Scientist: The target is a bacterial sialate O-acetylesterase, with this sequence: MKKPILTALLLLAAAAVFAQSEYNFQRRSLFEKLPVTSKDIVFLGNSITDGGEWNELLANPRVKNRGISGDRSSWMLDRLDPIVGGQPRKLFLLIGTNDLAAGTPAAEVVANVRKIVERFQSESPRTKLYVQSVFPVNDSFKKYAAKHGRHDADIVAVNKGLQALCAEKGIVYIDLWTLLADKNGKLRADLTNDGLHLMGEGYIVWRDAVLPYVK

The starting design is a 90-residue minibinder: DEDDEDEDDEDEALFRMLLQEFADYFKQYGMEPTPEQEKQLEEIFKMFKEGWKNADDEEEALEVVMEVEKALEKLARDMMKQAFRKRRKR

How does it sit?

Colleague: The structures are computer models, and every effect on binding is predicted from them rather than measured. The binder's three helices gather around the target's greasy N-terminal helix, with binder F15, L18, F48, W52 and L72 covering the stretch from target L6 to F18. The third helix continues past target W75 and F25, making salt bridges along the way.

Scientist: The first round is D11K. Binder D11, in the first helix, hydrogen-bonds to target T7. Could the change cost the binder some grip?

Colleague: No, the predicted grip stays about the same. Lysine still leans on T7 without the hydrogen bond, so that bond seems dispensable. The start remains the working design.

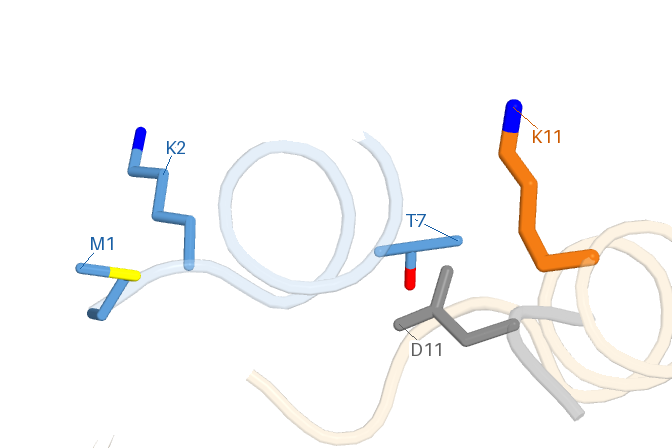
D11K near target M1, K2 and T7, with the old side chain gray, the new one orange and target residues blue. Throughout, dashed lines are the polar contacts of just the one model drawn; a bond that most other predictions lack is treated as absent in the text.

Scientist: Next is D11A/L18I. Binder L18 lies against target L11, A14 and F18. How does the pair affect the favourability of binding?

Colleague: It is predicted to go down, so neither change is kept. Alanine only grazes T7, and isoleucine holds L11 and A14 but loses F18. Either loss could matter.

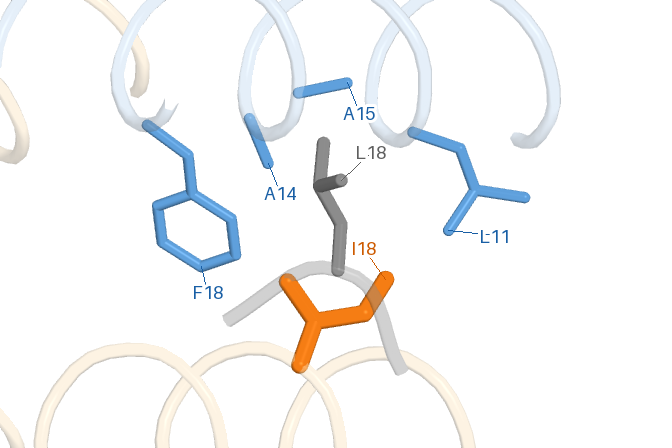
L18I beside target L11, A14, A15 and F18.

Scientist: Binder K70, in the third helix, forms a salt bridge with target E108. Is K70A likely to hurt the interaction?

Colleague: Yes, it is expected to. Alanine makes no lasting contact, and the lost charge pairing is the likely cause. The lysine stays.

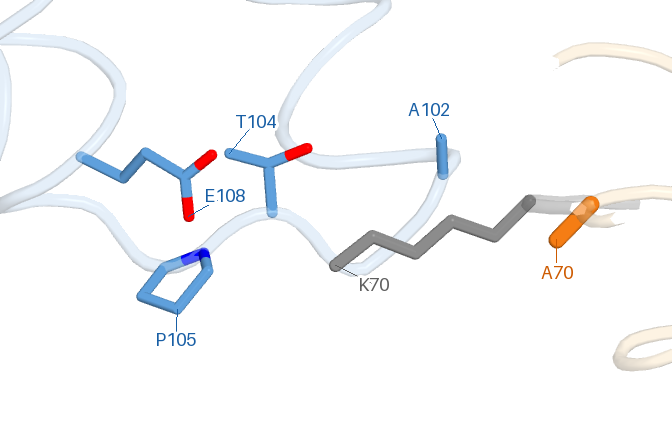
K70A near target A102, P105 and E108.

Scientist: Now F48M/E73D. Binder F48, in the second helix, rests on target L10. Binder E73 touches target V17 and W75 and pairs with R72. Is binding impaired?

Colleague: Not at all; it is predicted to be enhanced, and this becomes the working design. Methionine still covers L10. Aspartate keeps the R72 salt bridge and a backbone hydrogen bond to W75, while no longer pressing on V17 or W75. A flexible side chain may fit L10 better, or a shorter acid may keep charge away from greasy surface, but the pair can't separate these.

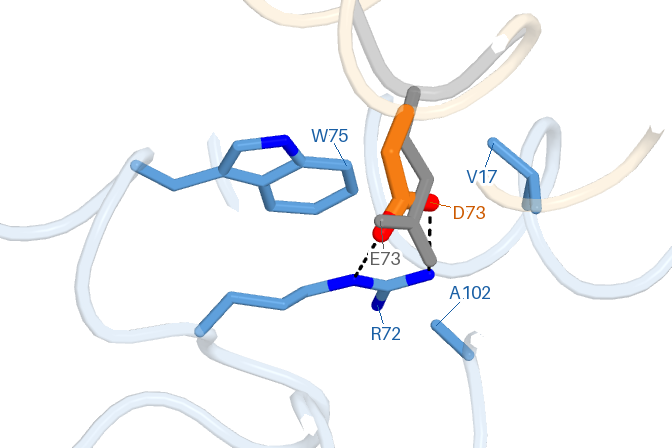
E73D among target V17, R72, W75 and A102.

Scientist: In A61W/R77H, binder A61 touches target M1, while binder R77 lies over target W75, hydrogen-bonds to the S74 backbone and pairs with D78. If I dropped this variant, would I miss a better binder?

Colleague: No, drop it; predicted binding declines. Tryptophan reaches target I5 and L6. Histidine keeps W75 and hydrogen-bonds to D78, but loses the salt bridge and S74. Arginine's reach and charge may be missed, though the bulky tryptophan could also be responsible.

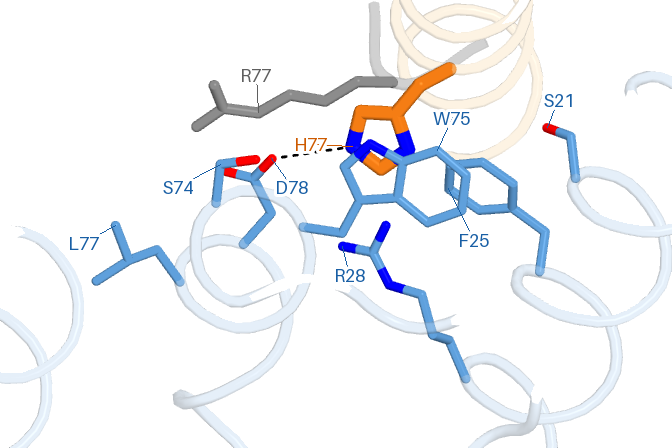
R77H with target S74, W75, D78 and their neighbours.

Scientist: I need something at least as good as the working design. Binder E69 touches target V17 and A102 and forms salt bridges with R72 and K147. Does E69A clear that bar?

Colleague: No, the prediction falls far short. Alanine merely brushes target A13 and V17. The glutamate probably matters because it answers the positive charges there while its stem covers nonpolar surface.

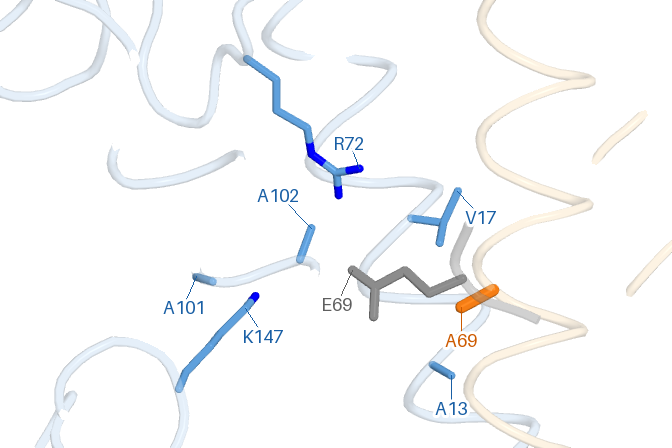
E69A near target V17, R72, A102 and K147.

Scientist: Binder D1, at the start of the chain, has no lasting target contact. Could D1S loosen the grip?

Colleague: No, the modelled grip is much as before. Serine doesn't engage the target either, and D1 stays.

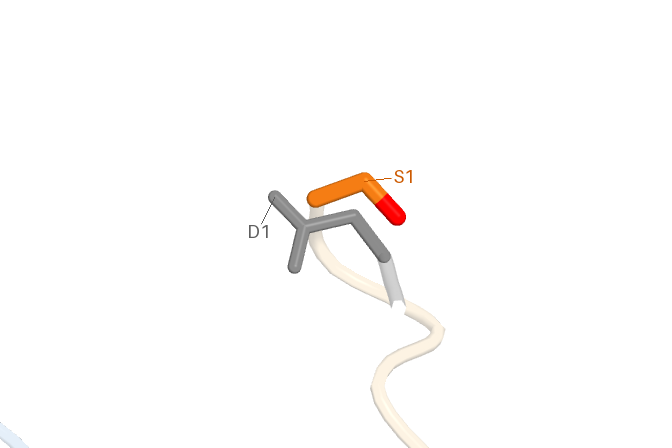
D1S, with no target residue close enough to show.

Scientist: Now L18I alone. In the working design, binder L18 touches target L11 and A14. What happens to the favourability of binding?

Colleague: It goes up in the prediction, and L18I joins F48M/E73D in the working design. Isoleucine meets the same residues, so the contacts don't explain the gain; its branching may simply fit better. This casts suspicion on D11A in the earlier pair, although that round had a different background.

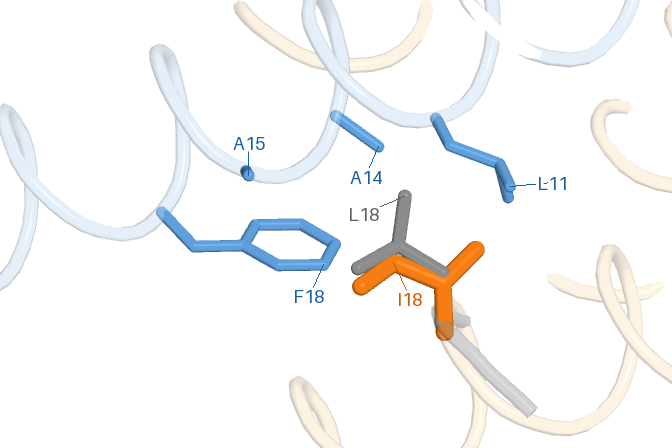
L18I against target L11 and A14, with A15 and F18 nearby.

Scientist: Binder D56 sits in the loop before the third helix, without a persistent contact. Is D56N likely to hurt?

Colleague: No, the predicted interaction is about the same. Asparagine also stays clear of the target, so the charge seems unimportant. The change isn't kept.

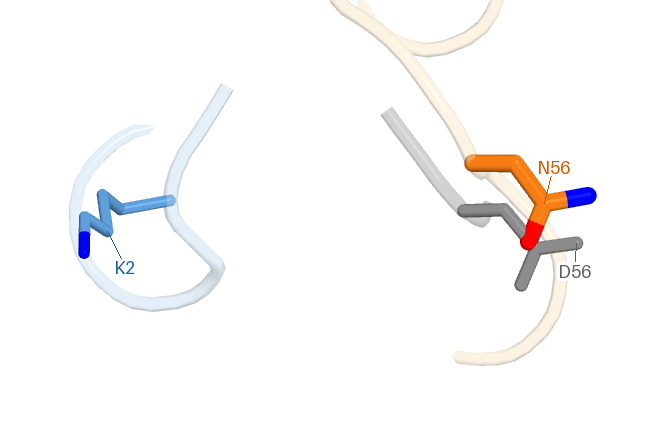
D56N near target K2.

Scientist: Take I18V/F84W. Binder I18 meets target L11 and A14, and binder F84, late in the third helix, lies across target F25, R28, S29 and E32. Is binding impaired?

Colleague: Yes, the models have it impaired, so both are left out. Valine loses A14, while tryptophan keeps phenylalanine's partners. The binder's K70 salt bridge also disappears. Valine may be too short, or the larger ring may shift the helix.

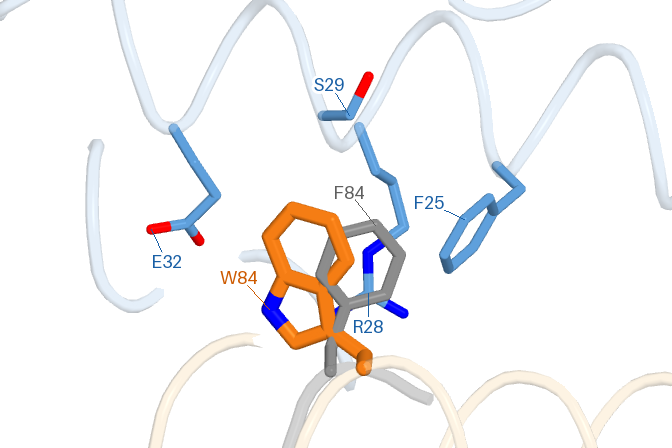
F84W beside target F25, R28, S29 and E32.

Scientist: In W52M/D56E, binder W52 covers target K3, L6 and T7, hydrogen-bonding to T7 and the K3 backbone, while binder D56 is free. Would dropping this variant mean missing a better binder?

Colleague: No, it is expected to bind about the same, so the working design stands. Methionine keeps only L6, glutamate skims target M1, and binder D8 gains a salt bridge to target K3. Either that compensates, or tryptophan contributes less than its contacts suggest.

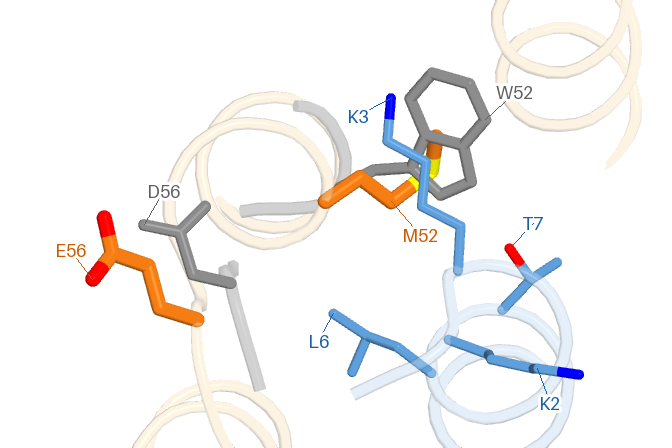
W52M/D56E near target K2, K3, L6 and T7.

Scientist: Next, Y25F/M80V. Binder Y25 rests against target E22, and binder M80 against target S21, N24 and W75. Does this at least equal the working design?

Colleague: Yes, it roughly matches it in the prediction, without replacing it. Phenylalanine still meets E22, and valine retains only W75. The hydroxyl and methionine's reach both look dispensable, unless the changes offset each other.

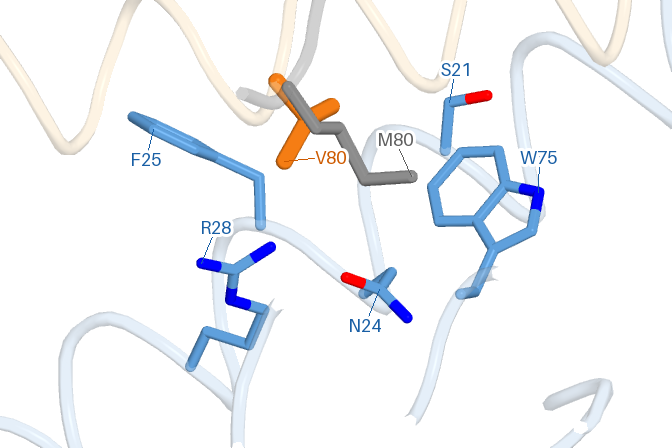
M80V near target S21, N24, F25, R28 and W75.

Scientist: Binder E10, in the first helix, makes no regular contact. Could E10Q cost some grip?

Colleague: No, the computed grip holds about level. Glutamine is just as uninvolved. Small contacts appear elsewhere, at target A102 and G103, without evident benefit, so E10 stays.

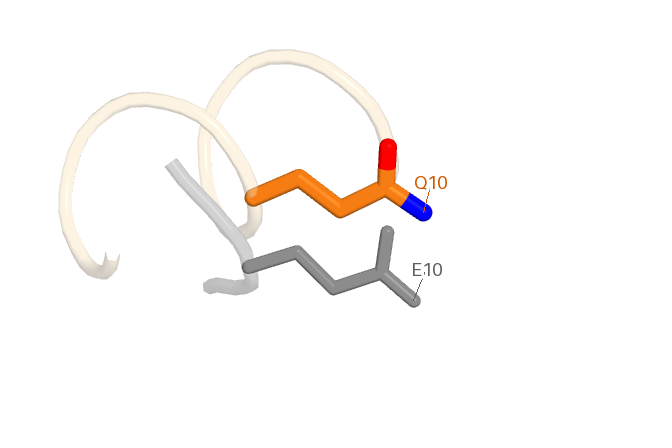
E10Q, with no target residue near enough to draw.

Scientist: In A55D/F84Q, binder A55 is a loop residue grazing target L6, and binder F84 covers the patch around target F25. How is the favourability of binding affected?

Colleague: It is predicted to fall, and the pair is set aside. Aspartate only brushes target K2 and L6. Glutamine hydrogen-bonds to target R28, E32 and the D78 backbone, but gives up F25. Exposed hydrogen bonds may be a poor trade for aromatic packing, though A55D could contribute.

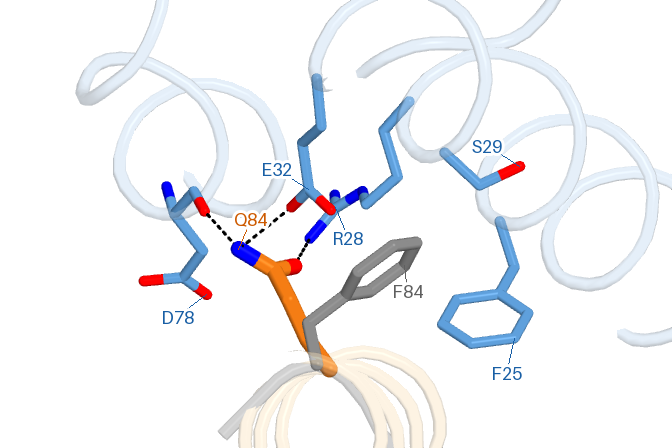
F84Q among target F25, R28, S29, E32 and D78.

Scientist: Binder A76, in the third helix, sits against target W75. Is A76I likely to hurt the interaction?

Colleague: Yes, and the predicted loss is large. Isoleucine touches target V17 as well as W75, but added contact needn't mean better fit. There is probably room for only a small side chain, so alanine stays.

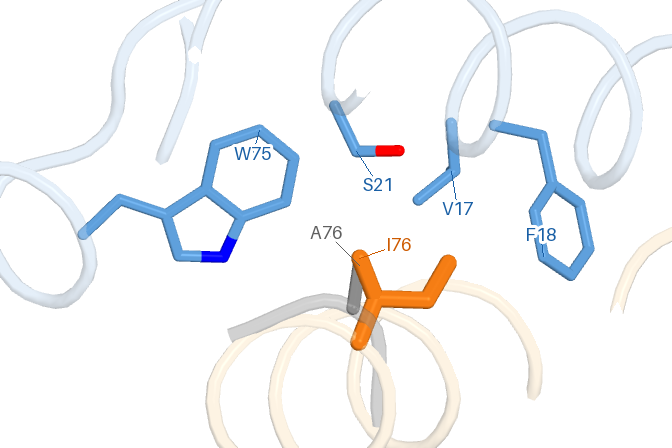
A76I among target V17, F18, S21 and W75.

Scientist: Then F15M/A55M. Binder F15 spans target T7, L10 and L11, and binder A55 lightly touches target L6. Is binding impaired?

Colleague: Yes, it is predicted to weaken, so neither is carried forward. M55 gains contact with target K2 and L6, but M15 hardly reaches T7 and L10, and loses L11. The missing ring is a plausible cause, although binder W52 also loses its hydrogen bond to target K3, as it does with A55D/F84Q.

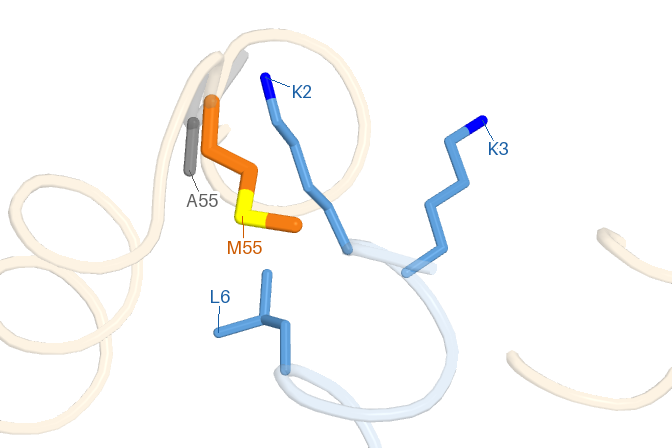
A55M near target K2, K3 and L6.

Scientist: A55G/L72F changes that loop alanine along with binder L72, which nestles against target A14 and V17. Would I miss a better binder by dropping it?

Colleague: No, drop it; predicted binding declines sharply. Glycine just skims target M1. Phenylalanine keeps leucine's partners, but binder D11 loses target T7 and binder L14 shifts from target L11 to T7. The ring may displace the target helix, or glycine may loosen the loop.

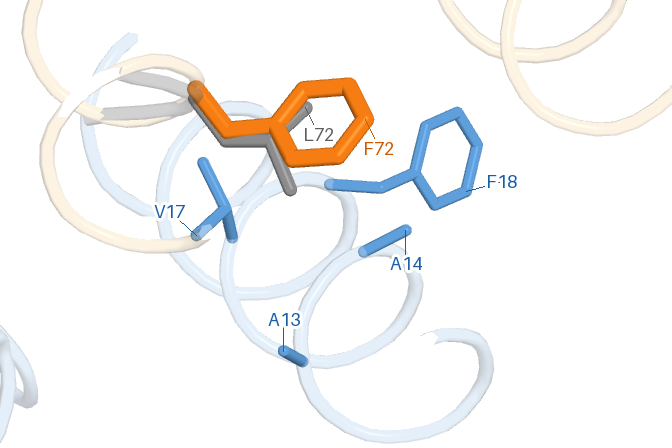
L72F beside target A13, A14, V17 and F18.

Scientist: Which design comes out best overall?

Colleague: The one carrying L18I/F48M/E73D, which is predicted to bind far better than the start, with a confidently modelled interface: DEDDEDEDDEDEALFRMILQEFADYFKQYGMEPTPEQEKQLEEIFKMMKEGWKNADDEEEALEVVMEVEKALDKLARDMMKQAFRKRRKR

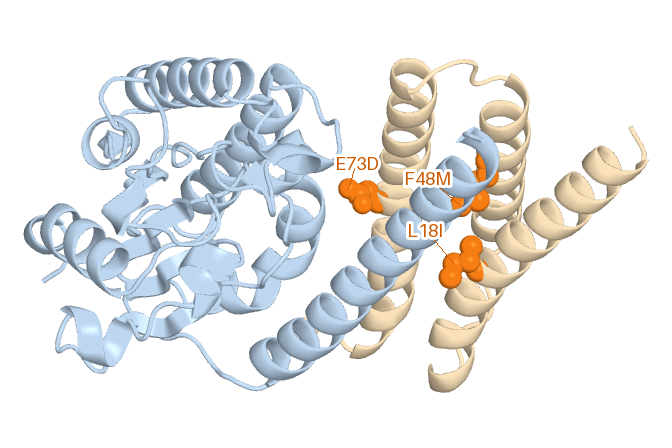
The final complex, with the target pale blue, the binder pale orange and the side chains that differ from the start as orange spheres.

Scientist: So what does this target want from a binder?

Colleague: The predictions favor a close nonpolar fit around its N-terminal helix: isoleucine at binder position 18, with F15, M48 and L72 alongside. Farther on, they favor glutamate at 69 facing target K147, lysine at 70 facing E108, and a small alanine at 76 against W75. The best design also has a short acid at 73 for target R72, arginine at 77 for D78, and phenylalanine at 84 over F25. The support for 15, 48, 72, 73, 77 and 84 comes only from paired changes, so it is less certain.

Removing a charge at binder positions 1, 10 or 56 makes little predicted difference. The clearest things to avoid are stripping the charged side chains from 69 or 70 and adding bulk at 76, and larger rings at 72 or 84 deserve caution.